# Designing a minibinder against a putative methyltransferase from Actinomycetes

Target sequence: MTNEPQRPHPTGHAEPDGDAHPDWDERYSGEQIWSGEPNRTLVDEIAGVAPGRALDVGCGEGADAVWLAQQGWHVTALDVAESALARGRALAKAVGVDITWLHAGLLEADLPAGGFDLVSAQYPALRRTPDNDAERRLVDLVAPGGTLLVVHHDVSDPSHALAHGFDPADWVGPRDVAALLGPDWEIVVDEVREHHVSGGAGAHHTHDVVVRATRLGHPDRPGA

Starting binder: EIRLPLEEANARLMHRLYFRLMDNEDNTDEDYYERLDIAFDLLKDYFDELEAEGEDEISADEINELFYEIVDEADREFRRRKRRRQ

This is the structural model for those sequences.
Amino acid sequence: MTNEPQRPHPTGHAEPDGDAHPDWDERYSGEQIWSGEPNRTLVDEIAGVAPGRALDVGCGEGADAVWLAQQGWHVTALDVAESALARGRALAKAVGVDITWLHAGLLEADLPAGGFDLVSAQYPALRRTPDNDAERRLVDLVAPGGTLLVVHHDVSDPSHALAHGFDPADWVGPRDVAALLGPDWEIVVDEVREHHVSGGAGAHHTHDVVVRATRLGHPDRPGA
Amino acid sequence: EIRLPLEEANARLMHRLYFRLMDNEDNTDEDYYERLDIAFDLLKDYFDELEAEGEDEISADEINELFYEIVDEADREFRRRKRRRQ
């Protein structure tokens, strides 16, 4: 008795490999993630920034990294999940771009201080530490004259998360990073923006916190 | 291979589930919270089983695969509950 797959493939995706991508996951991911499209905030925020060396922190399956490479950036893309990096390498090959892929966590990665003209962290899963290790690392990786871009969902009511033992405040947000920036930085954007939500009878409205900052070009200036 | 202690893996999956489920679709707030409740209960069951089997670490690749398994199973359970209410 052979069966067709228990459920037919959802519309919009021919011949998925049939494992961990259910219908509602496809909807939650949106076309941006499934189609290999970059995050809109990344595209919007760096439109006026001249390409150089870029670091994509928590690159996932590489949509942002590939888009940056297509724009002329020399991209290093960082993730702890080799399966995500493998998909990113396949995407980069399909579109004909070259990316340096690093299989490491942010704190363990062998990356040069001041090494990047753009450091981008889009919805990062970075846990807070007492010494602000992840925040300090993000800041430290930006070259003089470079751009730091950190974006995350805004949490207006954490009560359900807290009931399950998940505290959003345990995780690094864009404003946690902004709080470390001293007078050798210019914060260009620090705002809450509406995040796109699928339409329908019960449309769920969410927001993003967006921080974009520029490191001033005097490497010998005191950080205070 | 990058491996994480079970507590850290659980925290990362909770983070990813909480925010990934927020980005949807036809969910009312009630639907979102029900889906989240189901997903977090499944997550607890998976990590309780890993502990019972004597595991103290899990690889980052296994975490990534588990995410998609939980999302799929939570969606099936949510839809089953919704059908029973109709």

All structures and binding effects described here were predicted by computation, not measured.

## Design 1: p.Met14Tyr, p.Glu25Leu, p.Asn27His, p.Ala60Tyr

These four changes lowered predicted affinity relative to the starting binder, which remained the template (the best design so far). In the binder's first helix, Met14 had packed against target His164 and Phe166, whereas the bulkier tyrosine kept only Phe166. Binder residues 25 and 27 still just grazed a target loop, and Tyr60 met target Val80 as alanine had. The binder also shifted, losing its Glu7 salt bridge to target Arg127, so no single change could be blamed.

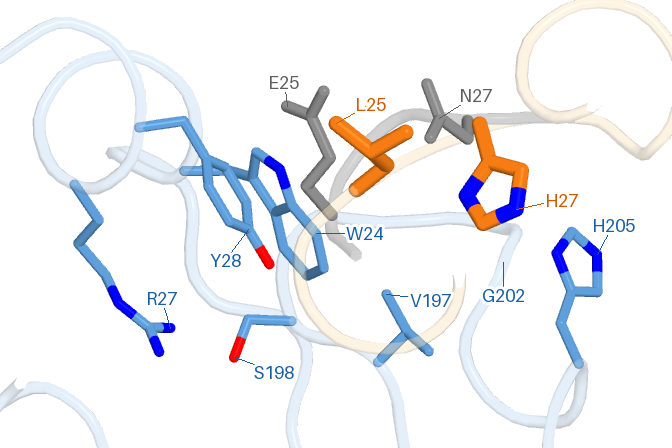
The changes p.Glu25Leu and p.Asn27His near target Val197, Ser198 and Gly202, with old side chains gray, new ones orange and target residues blue. Only one of the repeated predictions is pictured each time, with dashes for its possible hydrogen bonds; the description keeps to bonds found in a majority of the models.

## Design 2: p.Glu25Gln, p.Asn27Arg

Predicted binding was essentially unchanged by this pair of loop changes. Binder Gln25 packed on target Val197 and hydrogen-bonded to the backbone of target Ser198, both of which glutamate had only brushed. Binder Arg27 stayed peripheral. However, binder Asp29 and Tyr32 let go of target His204, perhaps cancelling the gain. The template was kept.

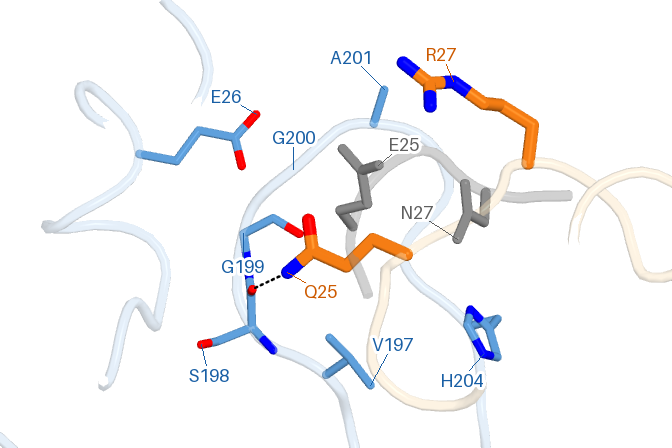
The changes p.Glu25Gln and p.Asn27Arg beside target Val197, Ser198 and His204.

## Design 3: p.Ile2Leu, p.Leu21Asp

Both changes together were predicted to be tolerated, without displacing the template. Binder Leu2 covered target Val80, His103 and Ala104 just as isoleucine had, suggesting that either aliphatic shape suited this patch. Binder position 21 went from no stable contact to a glancing one with target His195.

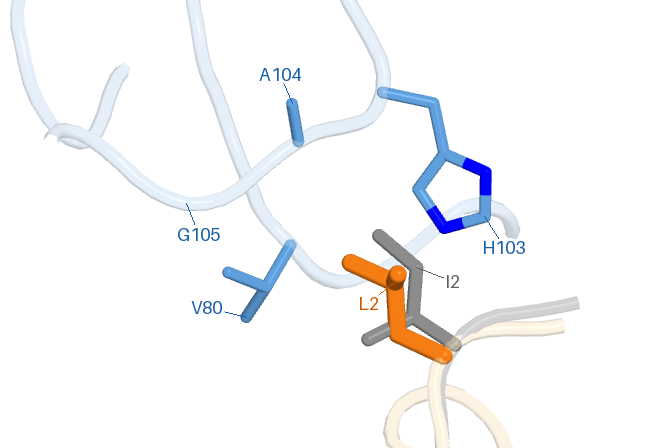
The change p.Ile2Leu against target Val80, His103 and Ala104.

## Design 4: p.Tyr18Trp, p.Phe40Leu

This design underperformed the template in silico and was dropped. Binder Tyr18 had rested on target Ala161 and Phe166; tryptophan kept Ala161 but traded Phe166 for Val155. Binder Leu40 preserved phenylalanine's contact with target His164, while binder Met14 lost its own. The larger indole may have fitted poorly, although the smaller residue at position 40 could also have contributed.

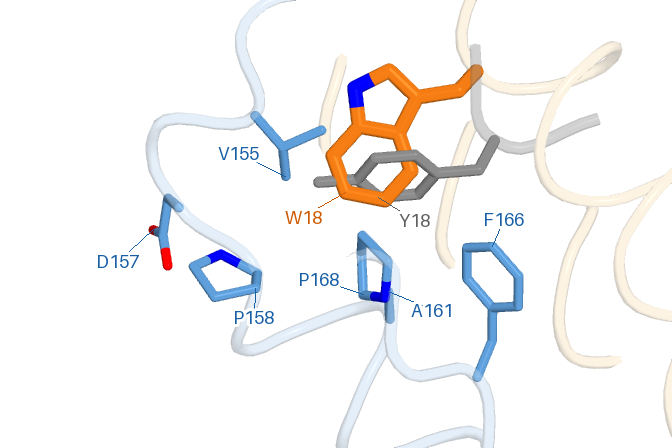
The change p.Tyr18Trp among target Val155, Ala161 and Phe166.

## Design 5: p.Glu25Arg, p.Arg76Val

Predicted affinity held level, and the template stood. Reversing the charge at binder position 25 merely replaced a few marginal contacts with another, to target Ala201, so charge seemed unimportant there in this pose. Binder position 76, in the third helix, made no lasting contact as either residue.

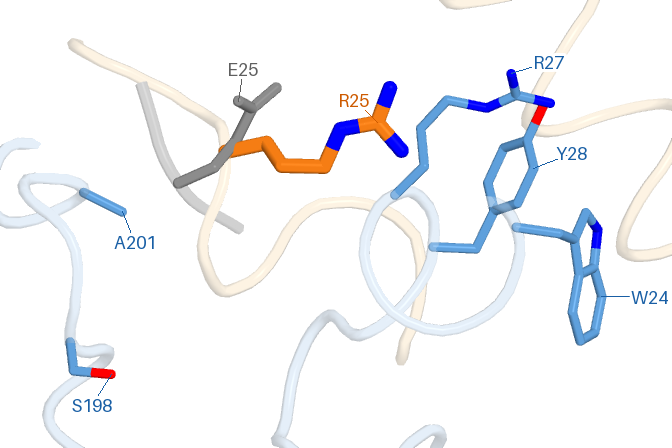
The change p.Glu25Arg near target Ser198 and Ala201.

## Design 6: p.Asp26Glu, p.Glu65Asp

These swaps left predicted binding about the same and were not retained. Both preserved a negative charge, and neither binder position engaged the target steadily before or after.

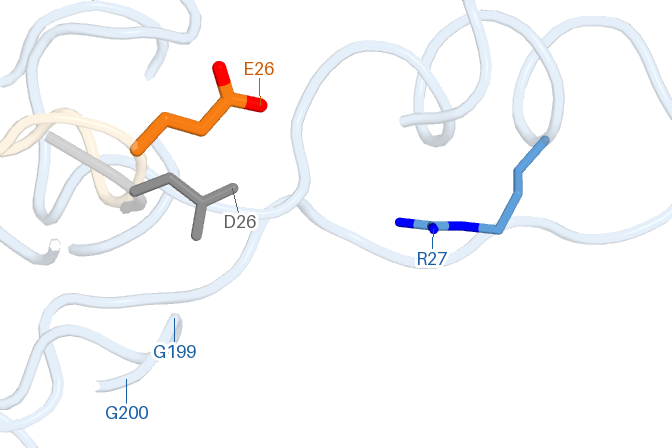
The change p.Asp26Glu with target Arg27, Gly199 and Gly200.

## Design 7: p.Glu25Asp, p.Ala60Met

The pair was predicted to be tolerated but offered no advantage, so the template remained. The shorter binder Asp25 found a hydrogen bond to the backbone of target Gly200, while binder Ala11 slipped off target Trp171. Binder Met60 packed on target Val80 as alanine had, suggesting that extra bulk bought little there.

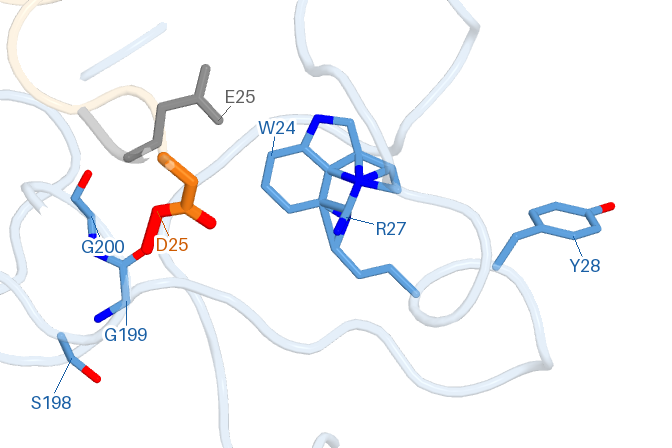
The change p.Glu25Asp near target Ser198, Gly199 and Gly200.

## Design 8: p.Arg12Leu, p.Tyr18Phe, p.Met22Tyr, p.Asp29Glu

With these four changes predicted affinity rose, and the design became the template. Binder Phe18 kept target Ala161 and Phe166 and added Val155 and His205; a ring without a hydroxyl plausibly suited these largely nonpolar neighbours. Binder Met22 had packed on target His153 and Thr206, whereas tyrosine lay against His153 and His205 and hydrogen-bonded to the latter's backbone.

Binder Leu12 retained target Trp171 but gave up arginine's hydrogen bond to the backbone of target Ala125. Binder Glu29 packed on target His204 instead of hydrogen-bonding to it. Broader aromatic packing may have outweighed the lost polar contacts, but no change was tested alone.

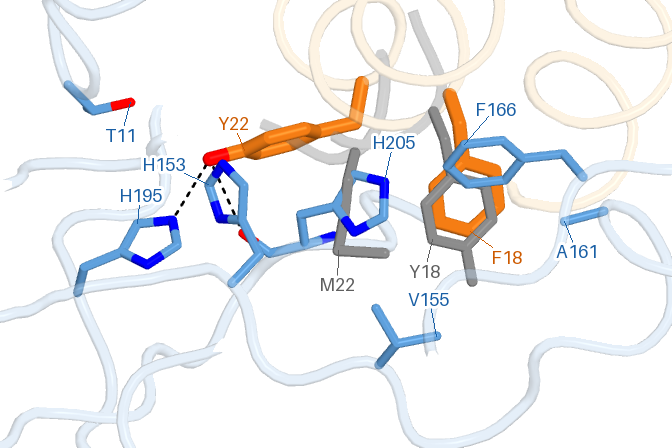
The changes p.Tyr18Phe and p.Met22Tyr among target His153, Val155, Ala161, Phe166 and His205.

## Design 9: p.Phe19Ser, p.Tyr68Asn

Predicted binding was reduced, and neither change was kept. Binder Phe19 had packed against target His152, His153, Val155 and Phe166. Serine, far too small to span them, made only a hydrogen bond from its backbone to His153. Binder Asn68 also lost tyrosine's contact with target Trp24, so removing either ring could have been costly.

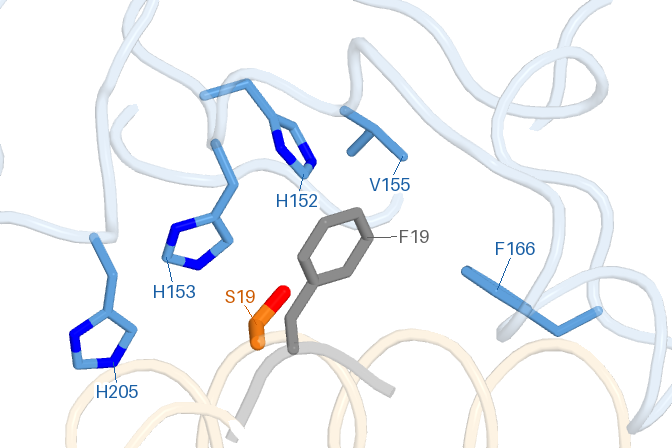
The change p.Phe19Ser facing target His152, His153, Val155 and Phe166.

## Design 10: p.Asp23Ala, p.Val71Leu

This pair outperformed the template in silico and was carried forward. Binder Asp23 had no steady partner in the template, and alanine only skimmed target His153. Binder position 71 remained without stable contact. The gains appeared at binder Tyr22, which now packed on target Val155 and Thr206 and hydrogen-bonded to the backbone of Asp154. Removing an unpaired charge next door may have let the helix settle, though the changed residues' own contacts explained little.

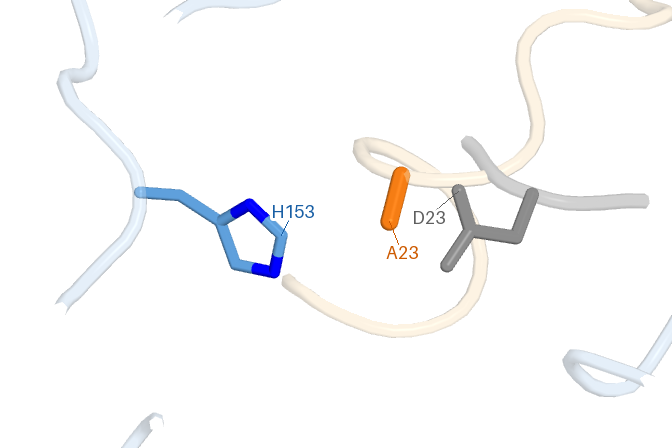
The change p.Asp23Ala beside target His153, with the old binder laid onto the new pose.

## Design 11: p.Phe18Met, p.Tyr22Gln, p.Glu25Asn, p.Leu71Phe

Predicted affinity fell sharply, and the design was discarded. Binder Met18 held target Phe166 but lost Val155 and Ala161. Binder Gln22 kept only target Thr206 from tyrosine's wide network. Binder Glu25, which in this template packed along target residues 204–206 and hydrogen-bonded to Thr206, gave way to an asparagine touching only target Val197. Binder position 71 still had no steady partner. Flexible chains probably could not replace the broad faces of two rings, although the loop losses may have mattered too.

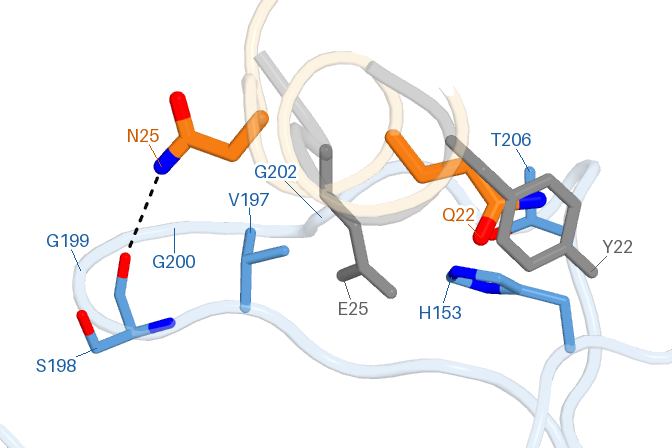
The changes p.Glu25Asn and p.Tyr22Gln near target His153, Val197 and Thr206, with the old binder laid onto the new pose.

## Design 12: p.Phe19His, p.Asp37Glu, p.Asp72Gln, p.Arg76Lys

Together these were predicted to be severely damaging, so the template was retained. Binder His19 still met target His152 and His153, even hydrogen-bonding to the latter, but lost hydrophobic Val155 and Phe166. As with serine, a polar bond apparently did not replace nonpolar packing.

In the second helix, binder Asp37 had hydrogen-bonded to target His160 and His164; the longer glutamate only packed on His164. Binder Gln72 traded faint contacts for packing on target Asp25, and binder position 76 remained unengaged.

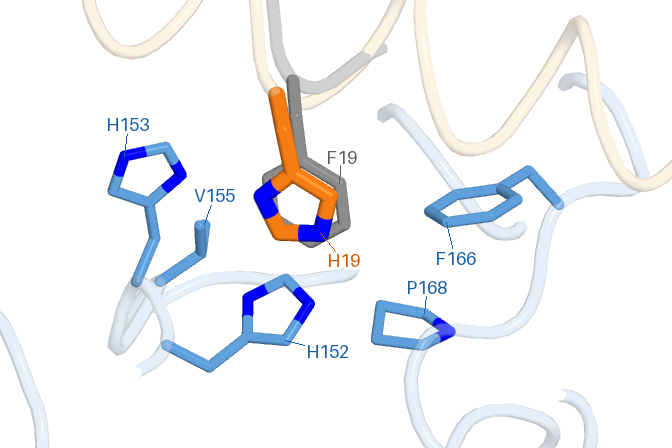
The change p.Phe19His among target His152, His153, Val155 and Phe166.

## Design 13: p.Glu29Arg, p.Asp72Gln

Predicted affinity barely moved, and the template stayed. Binder position 29 only grazed target His204 with either charge. Binder Gln72 packed on target Trp24, which aspartate had brushed. Its tolerance here suggested that the previous design had suffered mainly from its other changes.

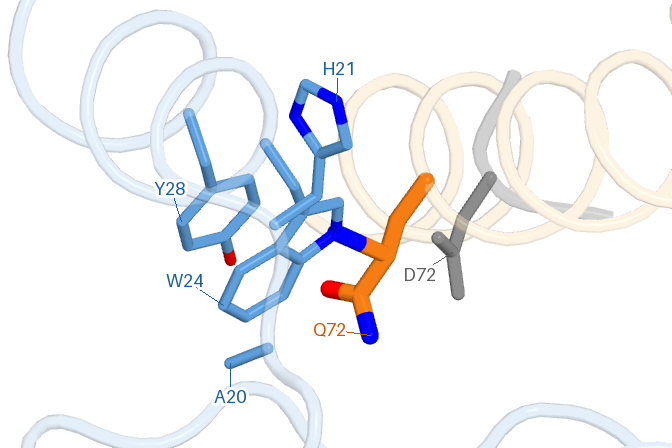
The change p.Asp72Gln near target Ala20, His21 and Trp24.

## Design 14: p.Ile2Arg, p.Phe18Leu

Predicted affinity was lower than the template's, and both changes were set aside. Binder Arg2 kept target Val80 but lost His103 and Ala104, which isoleucine and leucine had both covered. Binder Leu18 retained target Ala161 and Phe166 but missed Val155, and binder Phe19 and Phe40 came away from Phe166. Hydrophobicity alone seemed insufficient at position 18, though the arginine may have shared the blame.

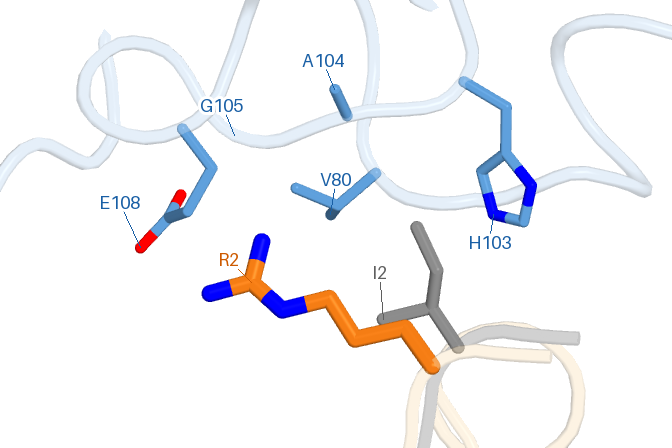
The change p.Ile2Arg against target Val80, His103 and Ala104.

## Design 15: p.Glu25Asp, p.Asn27Asp, p.Tyr32Ser, p.Asp37Lys

This combination underperformed in silico, leaving the template in place. Binder Asp25 kept a hydrogen bond to target Thr206 but lost glutamate's packing. Binder Asp27 lacked asparagine's backbone pairing with target His204, and binder Ser32 lost tyrosine's slight touch on that residue. Binder Lys37, like glutamate before it, packed on target His164 without either of aspartate's hydrogen bonds, hinting that both length and charge mattered.

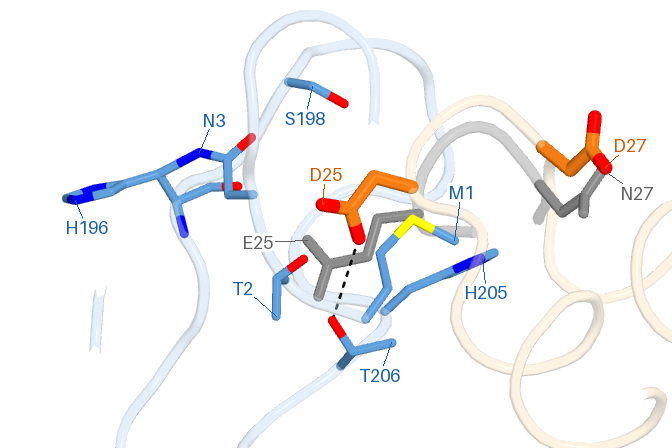
The changes p.Glu25Asp and p.Asn27Asp near target Ser198, His205 and Thr206.

## Design 16: p.Asp31Glu, p.Asn64Leu

Predicted binding improved, making this design the template. Binder position 31 had no stable contact either way. Binder Leu64 gave up asparagine's hydrogen bond to target Ser83 and only lightly touched target Ala81, Ser83 and Ala84. Leucine favors helices and might have steadied the third one, but the contacts did not explain the gain.

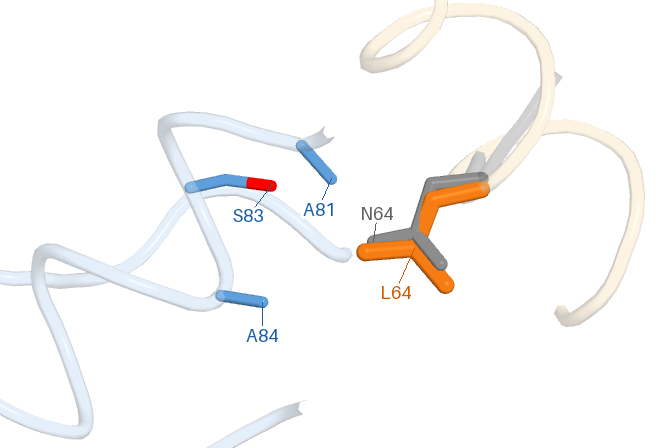
The change p.Asn64Leu beside target Ala81, Ser83 and Ala84.

## The final design

Design 16 was the best overall, with a confidently modelled interface and far better predicted binding than the starting binder. It carried p.Arg12Leu, p.Tyr18Phe, p.Met22Tyr, p.Asp23Ala, p.Asp29Glu, p.Asp31Glu, p.Asn64Leu and p.Val71Leu.

Final binder: EIRLPLEEANALLMHRLFFRLYANEDNTEEEYYERLDIAFDLLKDYFDELEAEGEDEISADEILELFYEILDEADREFRRRKRRRQ

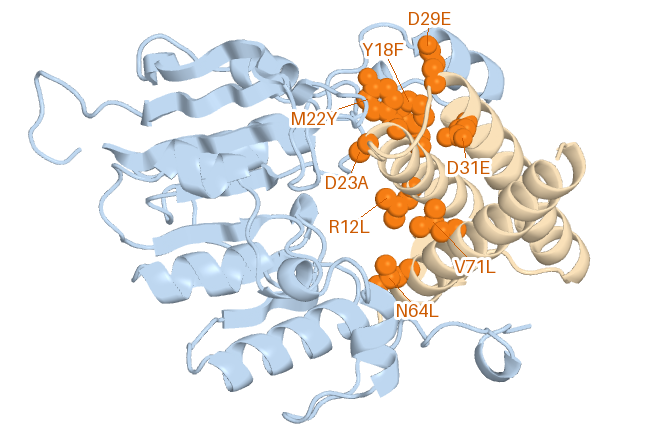
The whole final complex, with the target pale blue, the binder pale orange and side chains that differ from the start as orange spheres.

## What this target wants from a binder

Although changes were always tested in groups, the predictions favored an aromatic face on the binder's first helix: phenylalanine at 18 and 19 against target Val155 and Phe166, and tyrosine at 22 along target residues 153–155. Binder Ala11, Leu12 and His15 covered target Trp171, with His15 also hydrogen-bonding to target His152 and the backbone of Pro124.

Around this core, the predictions favored a short acid at binder position 37 for target His160 and His164, and an aliphatic residue at position 2 for target Val80, His103 and Ala104. Alanine at binder position 23 and leucine at 64 accompanied predicted gains. Binder Glu7 with target Arg127, and binder Asp61 with target Glu82 and Ser83, supplied polar anchors that were never varied.

The predictions argued against polar residues at binder position 19, larger or nonaromatic ones at 18, glutamine at 22, longer chains at 37 and arginine at 2. Extra hydrogen bonds from the binder's loop at position 25 brought no predicted benefit in the designs that added them.